Mutating a nanobody against a Domibacillus MarR regulator

A glutamine on a glutamate-rich helix sat at the heart of this site on a MarR family transcriptional regulator from Domibacillus. All structures and outcomes here were computed, so every verdict reflects a predicted interface and not a measured affinity.

Target sequence: MQKKSYLPDLLSDKHLLLRQKVRMLWQQSGREDVTLAESHLLSLLEQQPETIAGAARKMNISRQAVHRCAKGLIEKNYIDDKMIQKNERDKVLVLTDKGSAFCREIIEVKQQVEEEIAEKIGHENVIWLKKLLEENWGNKIM

Starting nanobody: DVQLVESGGGLVQPGGSLRLSCAASESLSRMIFMAWYRQGPGEQRELVAVISLSGSTYYADSVKGRFTISRDNAKNMVYLLMSNLRPEDTAVYYCNRLDYGPWGQGTQVTVSS

Computed backbone of the complex, before any changes:
Amino acid sequence: MQKKSYLPDLLSDKHLLLRQKVRMLWQQSGREDVTLAESHLLSLLEQQPETIAGAARKMNISRQAVHRCAKGLIEKNYIDDKMIQKNERDKVLVLTDKGSAFCREIIEVKQQVEEEIAEKIGHENVIWLKKLLEENWGNKIM
Amino acid sequence: DVQLVESGGGLVQPGGSLRLSCAASESLSRMIFMAWYRQGPGEQRELVAVISLSGSTYYADSVKGRFTISRDNAKNMVYLLMSNLRPEDTAVYYCNRLDYGPWGQGTQVTVSS
């Protein structure tokens, strides 16, 4: 049975598709696999260091899920945890050089995904779609 | 569709060298990743080396330090320089856009004493 497609549903489905394509292409380029949650956490840490609690709020997942994700990334040397000198309960996650390299290199993977899509639906359509997605849709939140 | 034509294979003794070439029918400037794969008798195709448009590279552990991938975007060519070849490197070698689009005929590399 085919679901009627509204904009929120279409964007949700395409978001998942794009994220899966980026992960698949990253792995196909011979690089170590990084889960969708791990990639999201790395992306947040590129912007600023985060506590487990801060990352959990921004990712909208449990603190336990973030902890498992961070443990995997630490074991692979993508991130470190640093103690805040004032107390040991406030660990801050930061990128290592390997984590920073991931963030730079994933850009080319995203570019490849866009090029593959553009070859299917047209380069002008991808350009136009990106322009529309960058517009202000009235999502005012304070 | 982009056509990719591999060449440069042949028979070589262990320890020898070969340079494989891949000619693309369209500009490489849109091909963010280019890769070499190989397939031995009765085996699945495996990734050997990758090069990005910016020059970043990856190599399979089995060939690291012995093979060098390069690209010449002006000539629409991708190369694989293979050194210190071993019998286990015997395979048909293919270039591709990271398993995207059609595959070429490949070029046979045979390493035997």

Numbering runs sequentially along each chain, without an antibody scheme. The glutamine was target Q112, flanked by E108, E115, E116 and E119. The binder's CDR1 loop lay against this helix, while CDR2 and CDR3 reached both the helix and a second patch around target S29. Each mutant was built on the best design so far, called the template, and all mutations were in the binder.

With R30S, I32L and Y58V swapped in, the nanobody ended up a far weaker predicted binder. In CDR1, R30 had formed a salt bridge with target E115 and a hydrogen bond to H123, while I32 lay against target E108, Q111 and Q112. Y58 in CDR2 had touched target G30. The mutant could not be placed reliably. Losing a positive charge beside an acidic helix plausibly hurt, but no single mutation could be blamed.

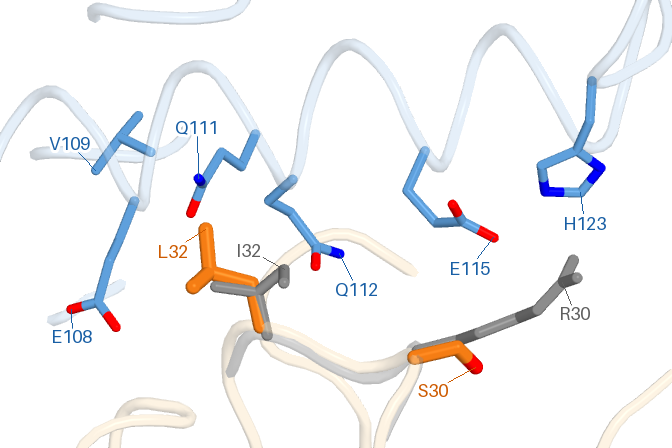
I32L and R30S overlaid on the template's pose near target E108, Q112, E115 and H123, with old side chains gray, new ones orange and target residues blue. Each close-up shows one of several predicted models, with close polar atoms joined by dashes; a bond that most other predictions lack is treated as absent in the text.

When M31L, T57I and Y58N were modeled, the complex was stabilized, and this mutant became the template. Where tyrosine had rested on target G30, N58 hydrogen-bonded to the backbone of target S29, a job that suits a small amide. Neither L31 in CDR1 nor I57 in CDR2 held a steady contact. Binder S56 and R97 gained hydrogen bonds to target R31 and Q112, respectively, although R30 lost its packing against target E115.

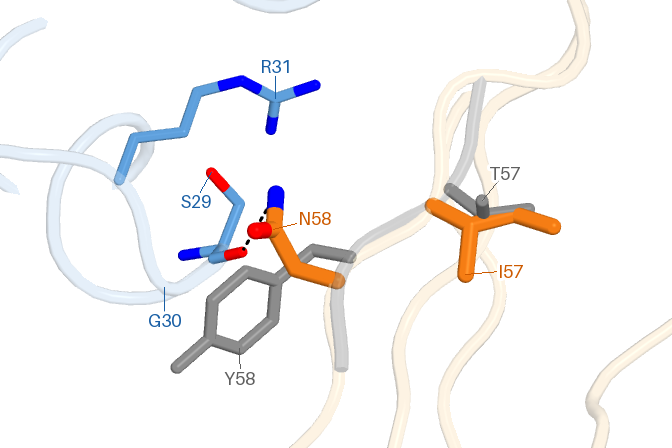
Y58N and T57I beside target S29, G30 and R31.

Against the template, the S29R, F33L and Y100S mutant won on predicted affinity and was carried forward. In CDR1, L33 kept the contacts with target V109 and Q112 but no longer pressed on E108, while binder position 29 stayed out of contact. In CDR3, S100 gave up tyrosine's contacts with target E116 and E119. Elsewhere, binder R30 regained its packing on target E115, and N58 settled against target R31. The credit belonged to the set.

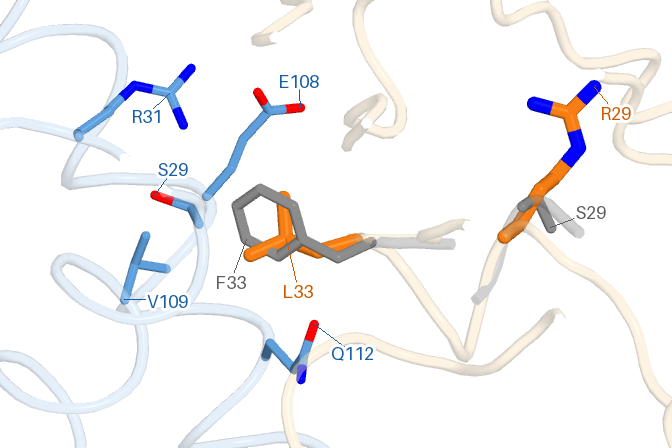
F33L and S29R with target S29, R31, E108, V109 and Q112.

Swapping in L33I alone gave a weaker predicted binder. Isoleucine kept the contact with target V109 and the backbone hydrogen bond to Q112, but stopped packing against that glutamine. Binder R30 also lost its hydrogen bond to target H123. Since leucine and isoleucine are the same size, the position of the branch probably mattered.

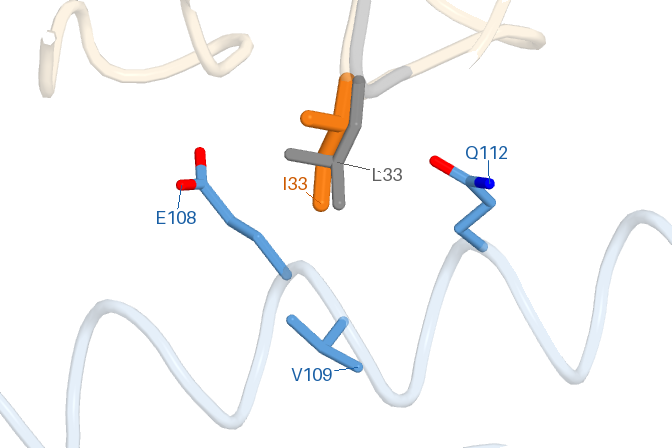
L33I beside target E108, V109 and Q112.

Modeling L98G left the complex greatly destabilized. This CDR3 leucine had nestled against target L25, Q28 and S29 while making a backbone hydrogen bond to Q112, linking both parts of the site. With glycine, no dependable binding arrangement emerged, presumably because the nonpolar packing was gone and the loop was looser.

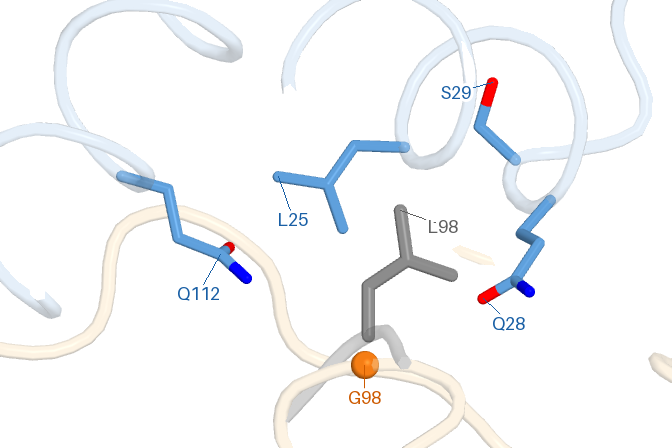
L98G overlaid on the template's pose near target L25, Q28, S29 and Q112.

The V50I, N58D and L98I mutant lost heavily to the template on predicted affinity. V50 in CDR2 had touched target S29, N58 had hydrogen-bonded to the backbone of target S29 and G30, and L98 had sat against the same patch. The mutant had no reliable placement, perhaps because that closely fitted region was disturbed from several sides.

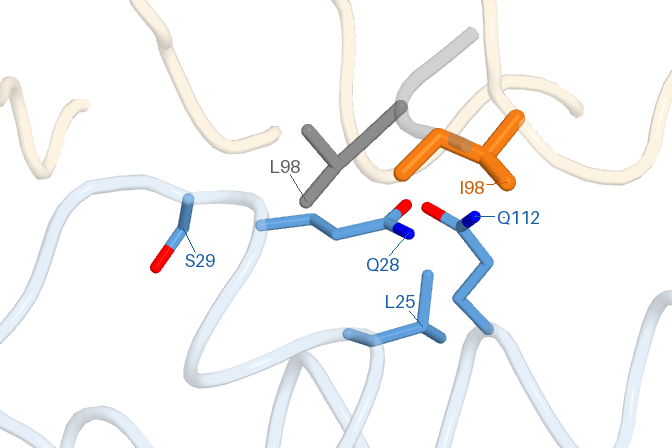
L98I overlaid on the template's pose beside target L25, Q28, S29 and Q112.

With L33Y, I57D and L98V, the nanobody was predicted to bind far more weakly. I57 had only grazed target R31, whereas both leucines had been well engaged. The new contacts could not be trusted, but tyrosine may have been too bulky beside target V109, and valine too short to reach target L25.

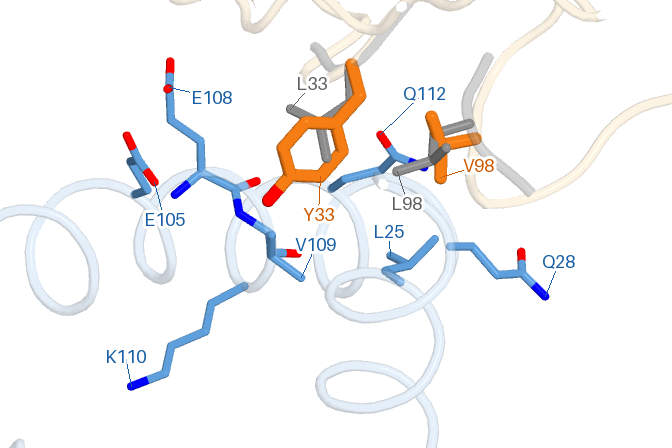
L33Y and L98V overlaid on the template's pose near target L25, Q28, V109 and Q112.

When S52G, L53E and L98F were modeled, the complex was severely destabilized and its geometry became uncertain. In CDR2, S52 had hydrogen-bonded to target E108, which L53 had brushed. Glycine removed the hydroxyl, glutamate risked repelling that acid, and phenylalanine may have overfilled the space L98 had occupied.

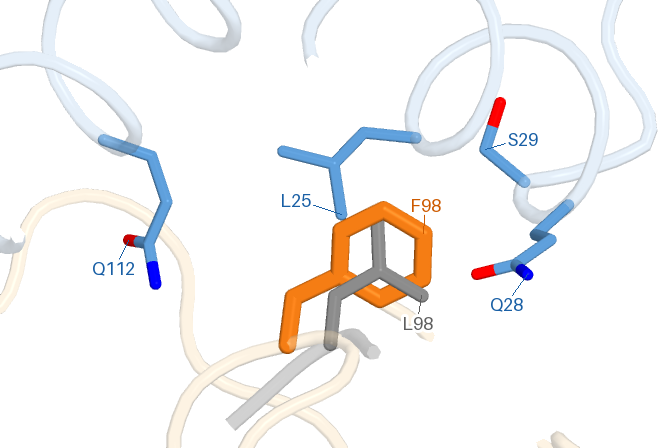
L98F beside target L25, Q28, S29 and Q112.

Against the template, the L33W, S52D and R97N mutant fell far behind on predicted affinity, with no convincing docked position. R97 in CDR3 had formed a salt bridge with target E119, which neutral asparagine could not replace. Aspartate put a negative charge where serine had bonded to target E108, and tryptophan added bulk near target V109. Any of these could have contributed.

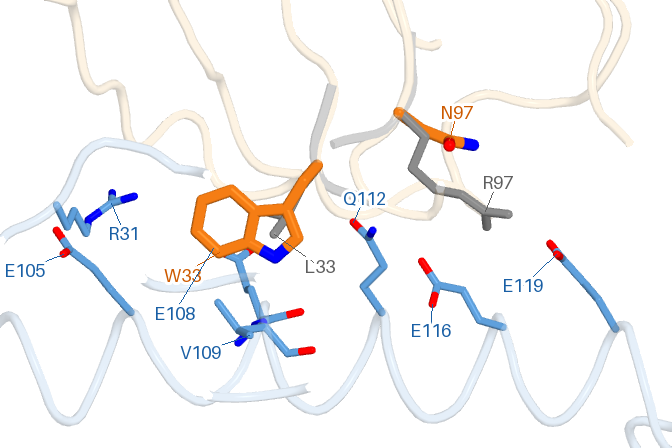
L33W and R97N overlaid on the template's pose near target E108, V109, Q112 and E119.

Swapping in L33F alone made a far weaker predicted binder. The ring kept leucine's contacts and again pressed on target E108, while binder R97 lost its packing against target Q112. This reversion isolated position 33 and suggested that F33L had contributed to the earlier gain. An aromatic ring may have crowded the glutamate, although the modest contact changes did not fully explain so large a loss.

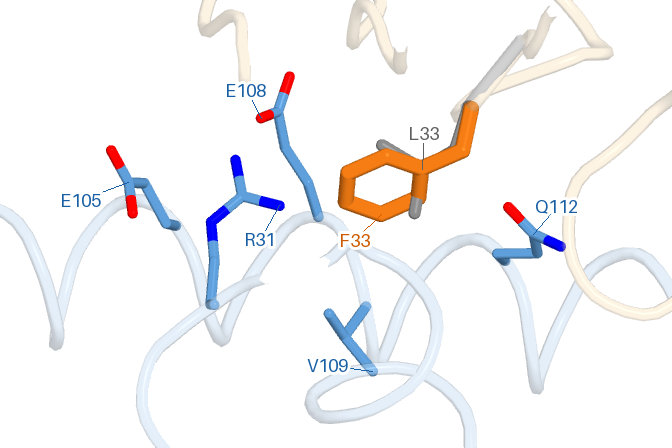
L33F beside target E105, E108, V109 and Q112.

Once E26V, N58D and L98I were modeled, the complex was strongly destabilized and could not be confidently assembled. E26 in CDR1 had made no lasting contact, so suspicion fell on the other mutations, which had also appeared together earlier. Aspartate lacks the amide donor that N58 could offer the backbone of target S29 and G30, and isoleucine may have fitted poorly against target L25 and Q28.

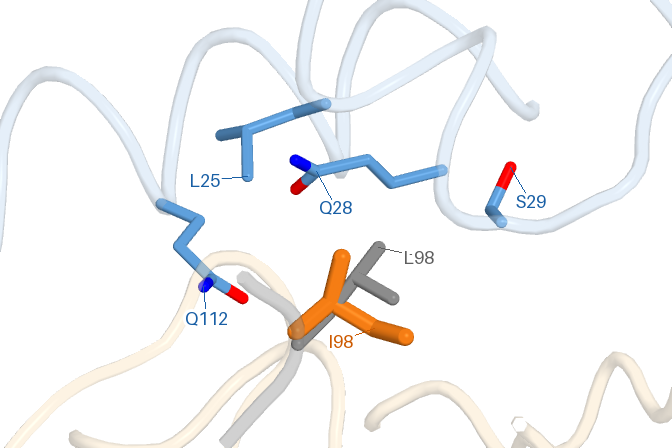
L98I with target L25, Q28, S29 and Q112.

The L31P, S52A and S100T mutant lost by a wide margin on predicted affinity, and its placement was unclear. L31 had only skimmed target Q112, and S100 had held no steady contact. Alanine removed the hydroxyl that had bonded to target E108, but proline could equally have distorted CDR1.

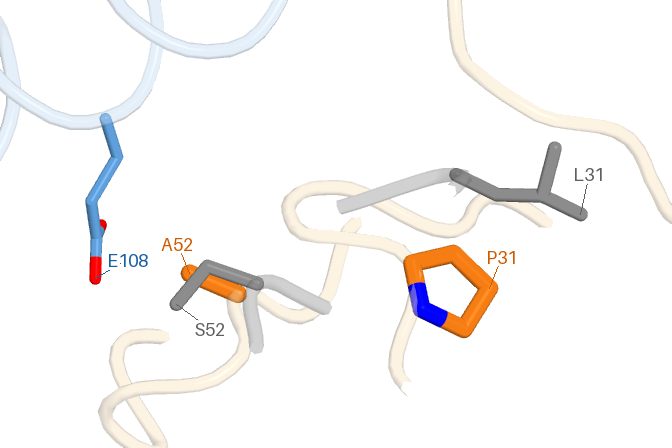
S52A and L31P near target E108.

With D99G swapped in, the nanobody ended up a stronger predicted binder and became the template. The CDR3 aspartate had leaned on target L25 and Q28, which glycine scarcely reached. Removing a charge from beside a nonpolar leucine may have helped, or glycine's flexibility may have let neighboring binder L98 sit more comfortably.

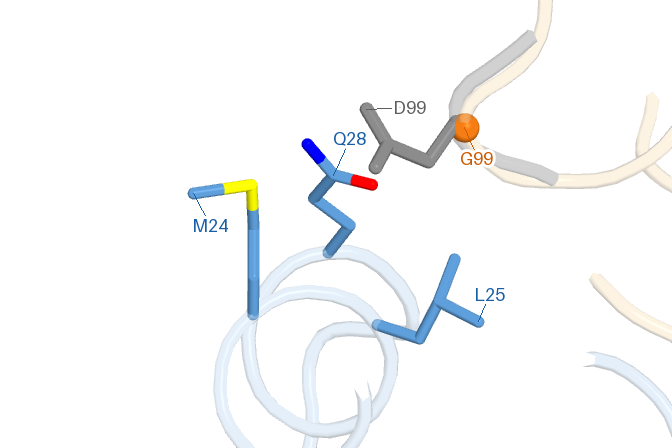
D99G beside target M24, L25 and Q28.

When L33F, I57T and G99A were modeled, the complex was greatly destabilized. Phenylalanine again met target E108, T57 lost a faint contact with target R31, and A99 remained at the fringe. Packing also disappeared between framework L47 and target S29, binder S52 and target E108, and binder N58 and target R31. L33F was the likeliest cause, given its effect alone.

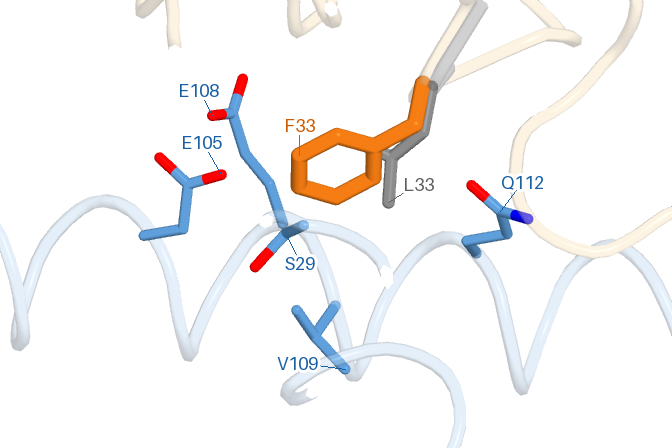
L33F with target S29, E108, V109 and Q112.

Against the template, the G99Q mutant lost on predicted affinity. Glutamine restored the packing on target L25 and Q28 that glycine had largely given up. Because a neutral side chain also trailed glycine, charge alone seemed an insufficient explanation for the aspartate result. Crowding or backbone freedom fitted both observations better.

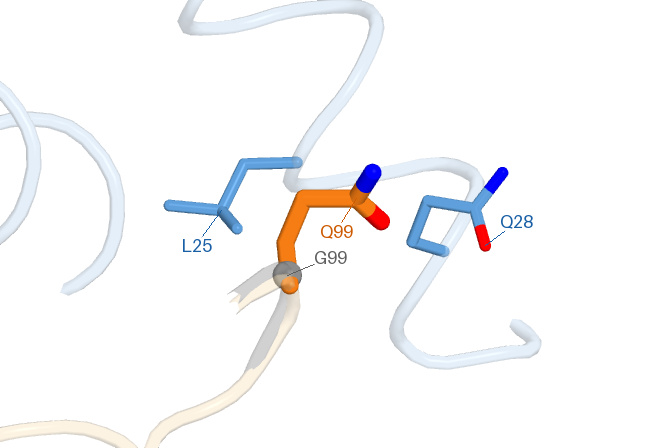
G99Q beside target L25 and Q28.

Swapping in R30H, I32K and L33E produced a far weaker predicted binder with no trustworthy pose. Histidine, being mostly neutral, was unlikely to preserve the salt bridge to target E115. Charged residues also replaced the nonpolar pair that had covered target E108, V109, Q111 and Q112, and the new glutamate may have been repelled by the acidic helix.

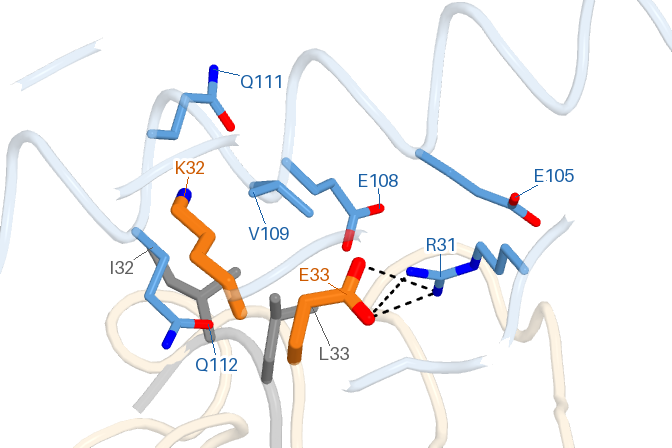
L33E and I32K overlaid on the template's pose near target E108, V109, Q111 and Q112.

The best design overall was the template established by D99G, carrying S29R, M31L, F33L, T57I, Y58N, D99G and Y100S. It was predicted to bind far better than the starting nanobody, with moderate confidence in its interface.

Final nanobody: DVQLVESGGGLVQPGGSLRLSCAASESLRRLILMAWYRQGPGEQRELVAVISLSGSINYADSVKGRFTISRDNAKNMVYLLMSNLRPEDTAVYYCNRLGSGPWGQGTQVTVSS

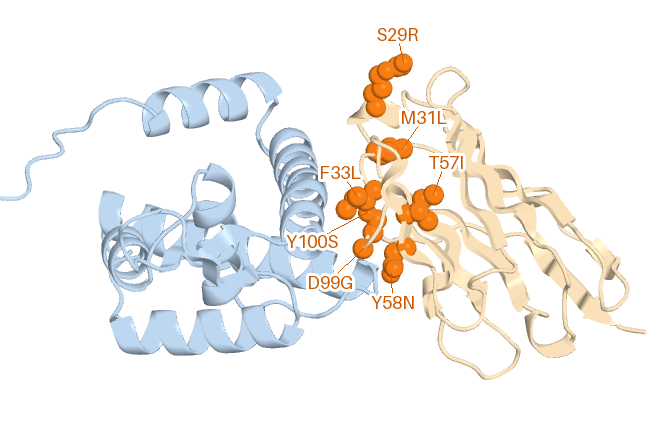
The whole final complex, with the target pale blue, the binder pale orange and side chains that differ from the start as orange spheres.

The predictions favored leucine at binder position 33, against target V109 and Q112, and at 98, against target L25, Q28 and S29, with glycine next door at 99. Single mutations supported these choices. Other preferences rested on contacts and combined mutations: arginines at 30 and 97 to pair with target E115 and E119, a nonpolar isoleucine at 32, serines at 52 and 54 to hydrogen-bond with target E108, and asparagine at 58 for the backbone of target S29. Binder L47 and V50 added packing on that serine, and S56 bonded to target R31. The predictions disfavored aromatic or beta-branched residues at 33, replacing L98, and aspartate or glutamine at 99, and, less certainly, new acids facing the glutamate-rich helix.